A phenylalanine on one strand of the target, with an arginine beside it, marks the site studied here. The target is an ImmA/IrrE family metallo-endopeptidase from Eubacteriales, possibly a single domain of it, and the binder is a three-helix miniprotein of 77 residues. All structures and outcomes that follow are computed, not measured.

Target sequence: MTRAEHEARRLLEQYGEHNPEILAERMGVRTILCDLPESVEGFYHCFRGHPIIYLADRLPPCRRRAVCGHELGHAVLHGDINSLLLEEGDERMEREADLFAAVLLLSEGHEDCCDVQSMVRETGLPEQTVRRVYDLL

Starting binder: NKKEFKKAIKKAKKLLKDFKKEFKKKDKDNLLEEEIEELDEFLQAIEKLLKKFPKRMKNPKEVIKFIKQMLSLLKEV

Each step mutates the binder and compares the result with the working design, the best one so far.

We begin with M70F in helix 3, where the methionine rests on the target's Tyr54. Carrying M70F, the binder is predicted to bind worse than the starting design. No reliable pose emerges, perhaps because a rigid ring cannot settle where a flexible chain does.

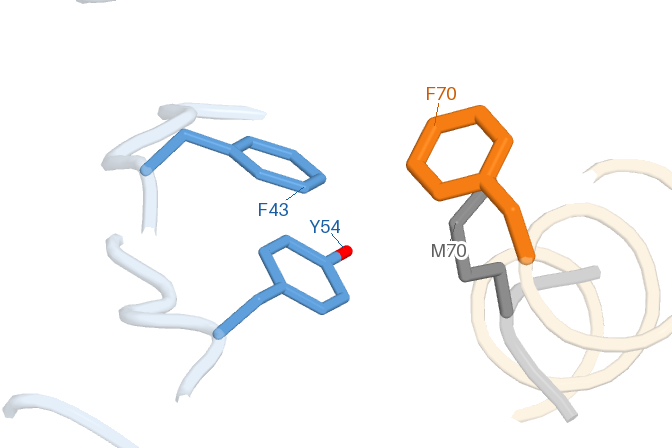
M70F near the target's Phe43 and Tyr54, with the old side chain gray, the new one orange and target residues blue. Each close-up shows one of several predicted models, with close polar atoms joined by dashes; the description keeps to bonds found in a majority of the models.

L39F changes a helix 2 leucine that lies against the target's Phe47. Its predicted effect on binding is unfavorable. The binder's placement becomes uncertain, which may mean there is no room for another ring here.

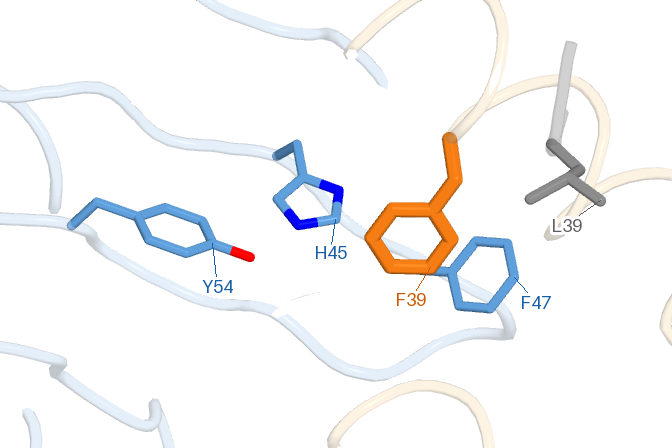
L39F, overlaid on the earlier pose, with the target's His45, Phe47 and Tyr54.

R56E reverses a charge at the end of helix 2, where the arginine leans on the target's Glu38. For this variant, the predicted strength of binding grows greatly, and it becomes the working design. The glutamate packs on the target's Pro37 and Ser39 and hydrogen-bonds to the backbone of Glu38 and Ser39 and to the serine side chain. A carboxylate accepts hydrogen bonds well, which probably suits this loop. The binder's Lys52 also bonds to Ser39, and its Asp27 replaces its Glu35 as the partner of the target's Arg48.

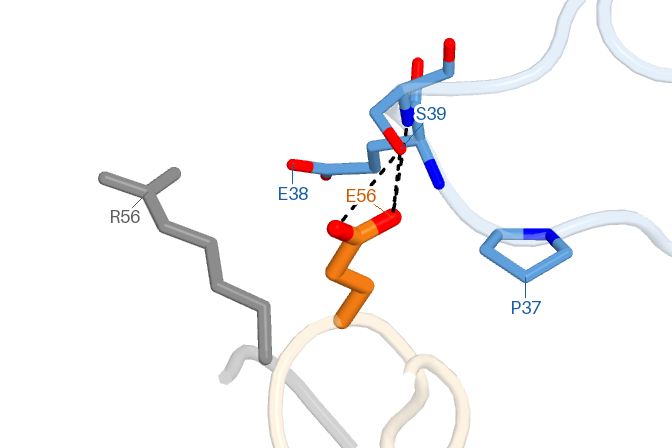
R56E with the target's Pro37, Glu38 and Ser39.

D27V replaces that helix 1 aspartate, now salt-bridged to the target's Arg48. The substitution reduces predicted affinity. Valine makes no lasting contact, and although the binder's Glu35 resumes its salt bridge, this apparently does not compensate.

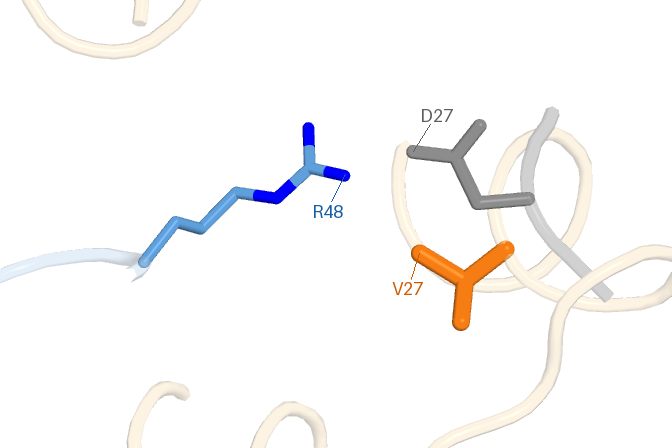
D27V with the target's Arg48.

Next is K52M+K65F+Q69L+E76Q. On the target, the first lysine touches Pro37, Val40 and Ser39, the second grazes Asp35, the glutamine meets Ile32, and the glutamate pairs with Arg30. The prediction: likely a far poorer binder than the working design. There is no dependable pose, and the loss of polar partners is only one possible cause.

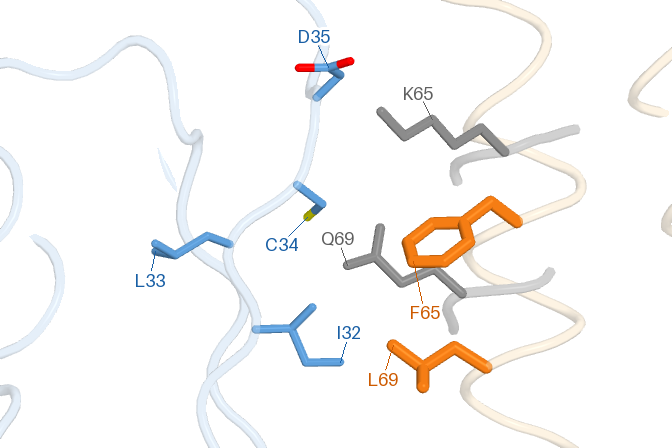
Q69L and K65F, overlaid on the earlier pose, with the target's Ile32, Leu33, Cys34 and Asp35.

D27T+K48R+M70A+L74Y alters residues that touch the target's Arg48, Glu87, Tyr54 and Phe47, respectively. Its predicted affinity comes out far behind. The new tyrosine hydrogen-bonds to the target's His45 and Tyr54, and the arginine keeps the Glu87 bridge while reaching Leu84 and Leu85. However, threonine loses Arg48 and alanine hardly reaches Tyr54, losses that may outweigh the gains.

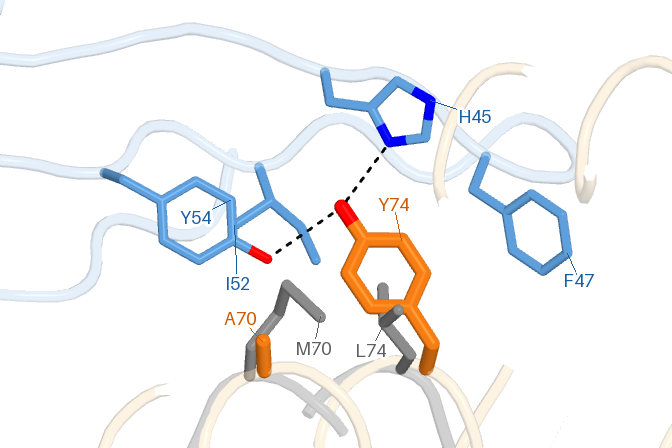
L74Y and M70A with the target's His45, Phe47, Ile52 and Tyr54.

In F23Y+E34K+L74I, the old phenylalanine covers the target's Phe47 and Arg48, the leucine touches Phe47, and the glutamate has no steady partner. Carrying these mutations, the binder is expected to bind far worse. Isoleucine keeps Phe47, but tyrosine only skims its neighbors, and the binder's Asp27, Lys52 and Met57 each lose a contact. The interface seems to loosen, though no single mutation can be blamed.

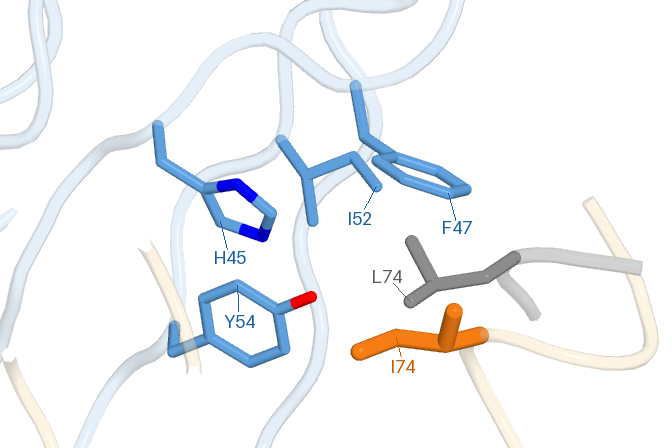
L74I with the target's His45, Phe47, Ile52 and Tyr54.

L39I+F42M+M57K+V77F changes, in order, a light contact with the target's Phe47 and packing on His45, on Asp35 through Pro37, and on Phe47 and His50. The computed effect on binding is unfavorable. The new phenylalanine adds the target's Ile52 and a backbone bond to Arg48, but the lysine makes no steady contact. The binder's Lys52 and Glu56 also lose their bonds to the target's Ser39, a plausible cost.

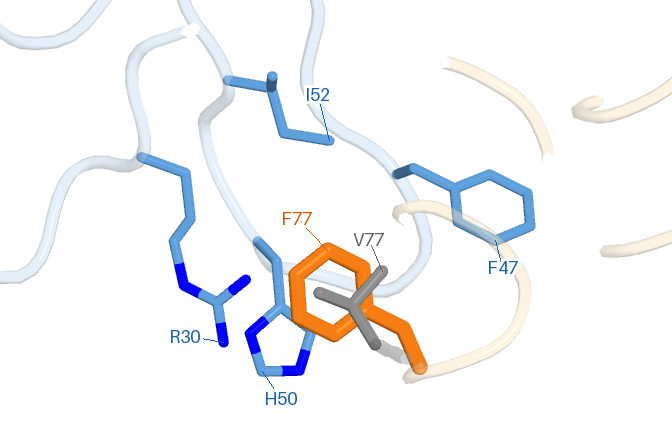
V77F with the target's Arg30, Phe47, His50 and Ile52.

F23H+L73T+L74W replaces the ring lying on the target's Phe47 and Arg48, a leucine on Ile32 and Ile52, and a leucine on Phe47. The predicted strength of binding shrinks sharply. Tryptophan keeps Phe47, but histidine loses contact and threonine retains only Ile52. Smaller, more polar side chains probably cover these hydrophobic strands poorly.

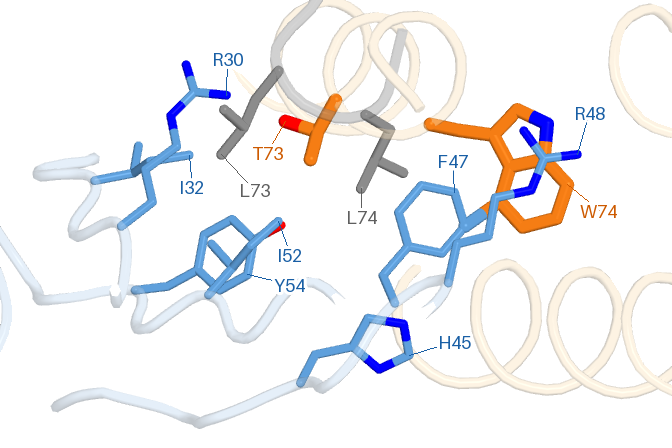
L73T and L74W with the target's Ile32, Phe47, Ile52 and nearby residues.

In D27P+A45V+E62L+Q69F, the outgoing residues meet the target's Arg48, Leu84 and Leu85, the like-charged Asp35, and Ile32, in that order. The substitutions greatly reduce predicted affinity. With no trustworthy pose we can only speculate: proline may disturb helix 1, or valine may crowd the target's leucines.

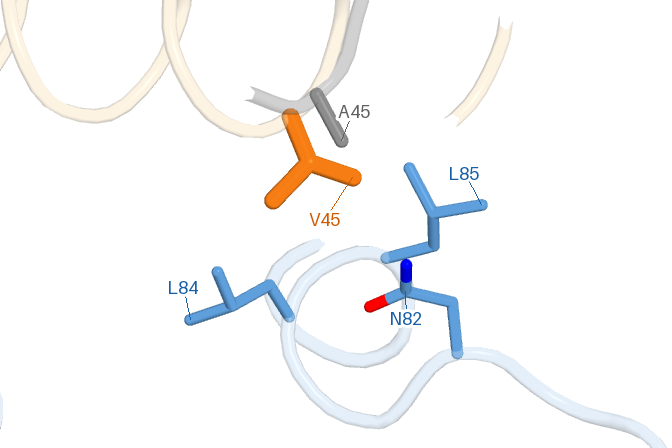
A45V with the target's Asn82, Leu84 and Leu85.

F42Q+L49M+M70I changes side chains that pack on the target's His45, on Pro37 and Val40, and on Tyr54. The prediction: likely a much poorer binder. The model cannot place it with confidence, possibly because three hydrophobic contacts are reshaped at once.

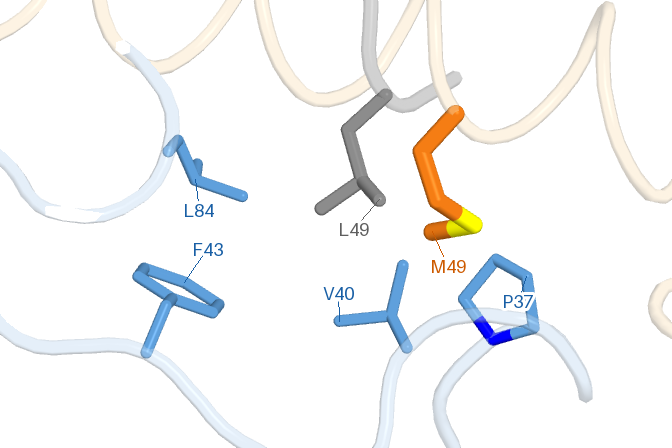
L49M, overlaid on the earlier pose, with the target's Pro37, Val40, Phe43 and Leu84.

F42S+F53R+Q69V+V77H replaces the residues resting on the target's His45, Pro37, Ile32, and Phe47 with His50. Its computed affinity comes out far behind the working design. The pose is unresolved, and trading two phenylalanines for polar residues may remove too much packing surface.

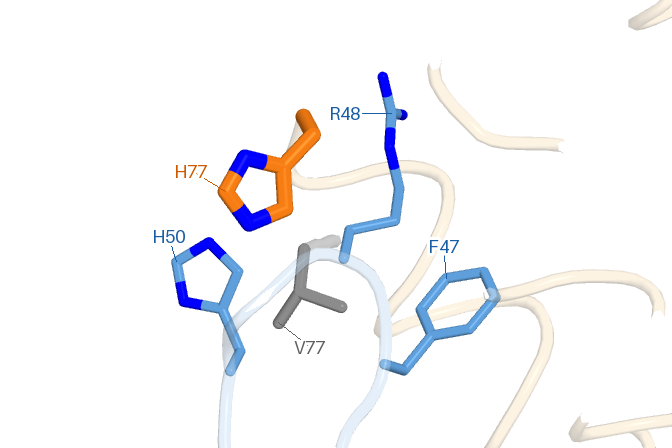
V77H, overlaid on the earlier pose, with the target's Phe47, Arg48 and His50.

In L31I+E38Q+V77I, only the terminal valine starts with steady contacts, to the target's Phe47 and His50. Carrying these mutations, the binder is predicted to bind better, and this is the new working design. Ile77 extends to the target's Ile52, the glutamine brushes Asp80, and Ile31 stays out of contact. The binder's Lys65 also pairs with the target's Asp35. Fuller packing and less negative charge may both help, but we cannot separate them.

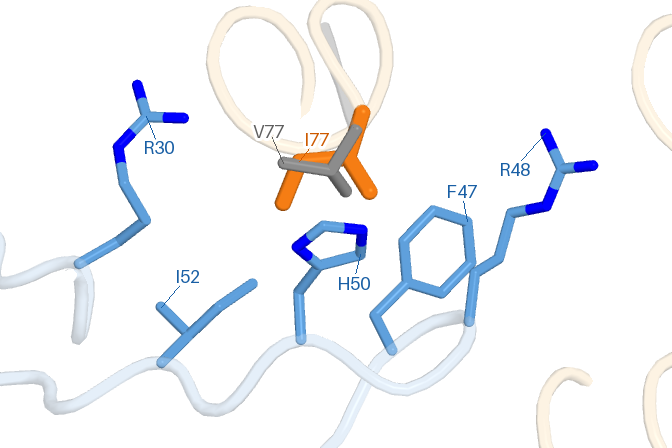
V77I with the target's Arg30, Phe47, Arg48, His50 and Ile52.

F23Y+E56F+M70E+E76D alters contacts with the target's Phe47 and Arg48, the Ser39 loop, Tyr54 and Arg30. The predicted effect is strongly unfavorable, and no credible pose results. Phenylalanine cannot make the glutamate's side-chain hydrogen bonds, and a charge at binder position 70 may be costly to bury.

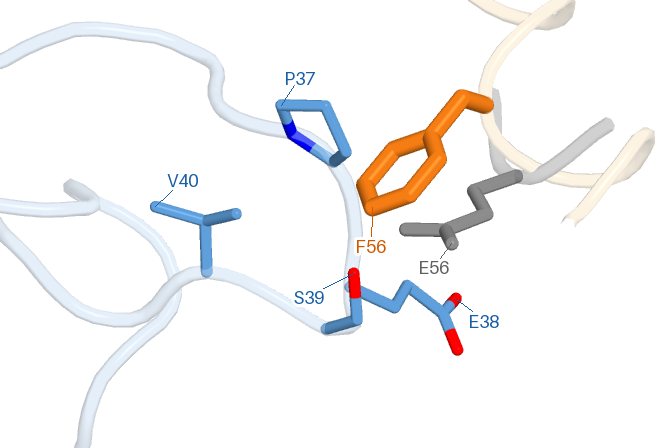
E56F, overlaid on the earlier pose, with the target's Pro37, Glu38, Ser39 and Val40.

I9L+F23Y+E62Q+Q69F changes one residue with no steady contact and three that lie by the target's Phe47 and Arg48, Asp35, and Ile32. The expected strength of binding shrinks. The new glutamine turns a like-charge encounter into a hydrogen bond with Asp35, and phenylalanine keeps Ile32. Against that, tyrosine no longer packs on Arg48, and the binder's Phe19, Ile46 and Lys65 lose contacts. These mixed changes leave the cause unclear.

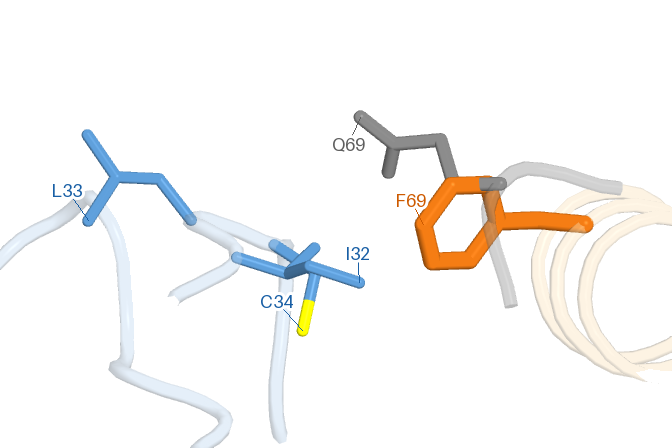
Q69F with the target's Ile32, Leu33 and Cys34.

Now take D27H+L73I+L74I+E76P. The aspartate has no steady partner at this point, the leucines touch the target's Ile52 and Phe47, and the glutamate pairs with Arg30. The substitutions enhance predicted affinity, and all four are carried forward. Histidine hydrogen-bonds to the target's Arg48, as the binder's Glu35 regains its salt bridge there. Ile73 shifts onto the target's Ile32 and Tyr54, Ile74 keeps Phe47, and proline gives up Arg30. Better engagement of Arg48 and the strands may together outweigh that loss.

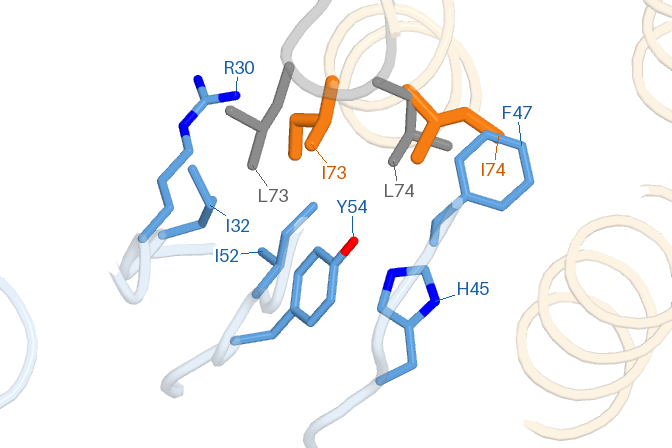
L73I and L74I with the target's Arg30, Ile32, His45, Phe47, Ile52 and Tyr54.

F23Y+E34K+K48M replaces the ring on the target's Phe47 and Arg48, a glutamate without a partner, and a lysine bonded to the Leu84 backbone. The prediction: likely on par with the working design, which stays. Tyrosine hydrogen-bonds to the target's Arg48 and the new lysine pairs with Asp80, while methionine only grazes Leu84 and Leu85. Gains and losses may cancel.

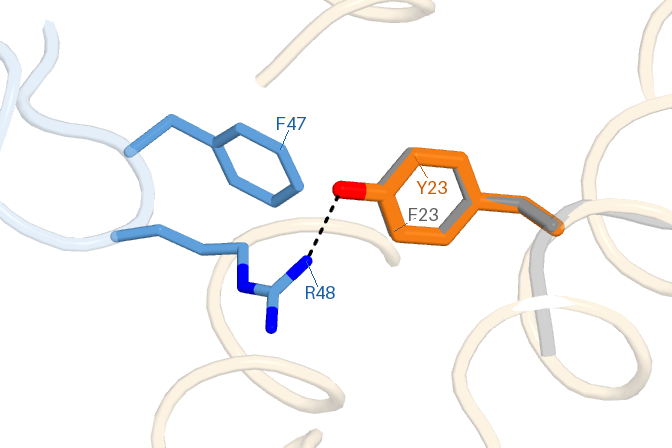
F23Y with the target's Phe47 and Arg48.

In E35P+E41D+L49I, the glutamates engage the target's Arg48 and Leu85, and the leucine spans Pro37, Val40, Phe43 and Leu84. The predicted affinity comes out behind. Aspartate keeps Leu85, but proline abandons Arg48 and isoleucine misses Val40. Either loss could contribute.

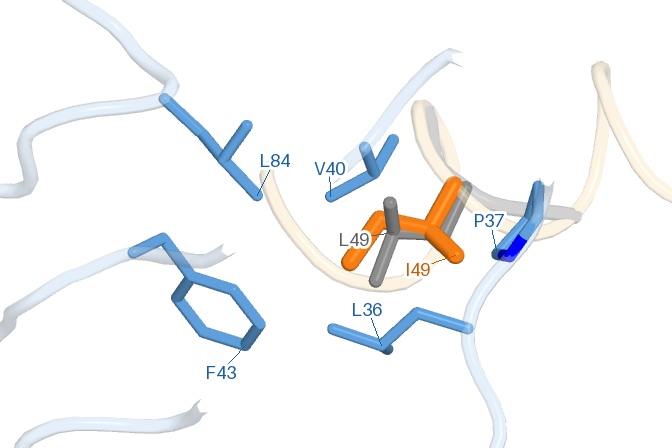
L49I with the target's Leu36, Pro37, Val40, Phe43 and Leu84.

The best design overall carries D27H+L31I+E38Q+R56E+L73I+L74I+E76P+V77I. It has a confidently modelled interface and is predicted to bind far better than the start.

Final binder: NKKEFKKAIKKAKKLLKDFKKEFKKKHKDNILEEEIEQLDEFLQAIEKLLKKFPKEMKNPKEVIKFIKQMLSIIKPI

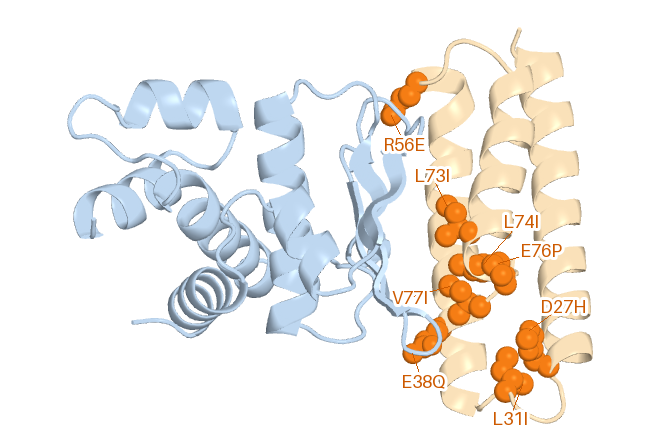
The final complex, target pale blue and binder pale orange, with side chains that differ from the start as orange spheres.

What does this target want? The predictions most clearly favor glutamate at binder position 56, accepting hydrogen bonds from the target's Ser39 loop, with the binder's Lys52 alongside. They also favor polar partners that reach the target's Arg48, here His27 and Glu35.

Much of the rest is hydrophobic fit. The binder's Phe23, Leu39, Ile74 and Ile77 surround the target's Phe47, and its Met70 and Ile73 cover Tyr54. Along helix 2, Phe42 meets the target's His45, Ala45 meets Leu84 and Leu85, and Leu49 and Phe53 meet Pro37. The salt bridge to the target's Arg30 appears dispensable.

The predictions argue against phenylalanine at binder positions 39 and 70 and valine at 27, each tested alone. Less certainly, since those mutations came in groups, they discourage small or polar replacements at the hydrophobic positions and anything that loosens the hydrogen bonds to the target's Ser39.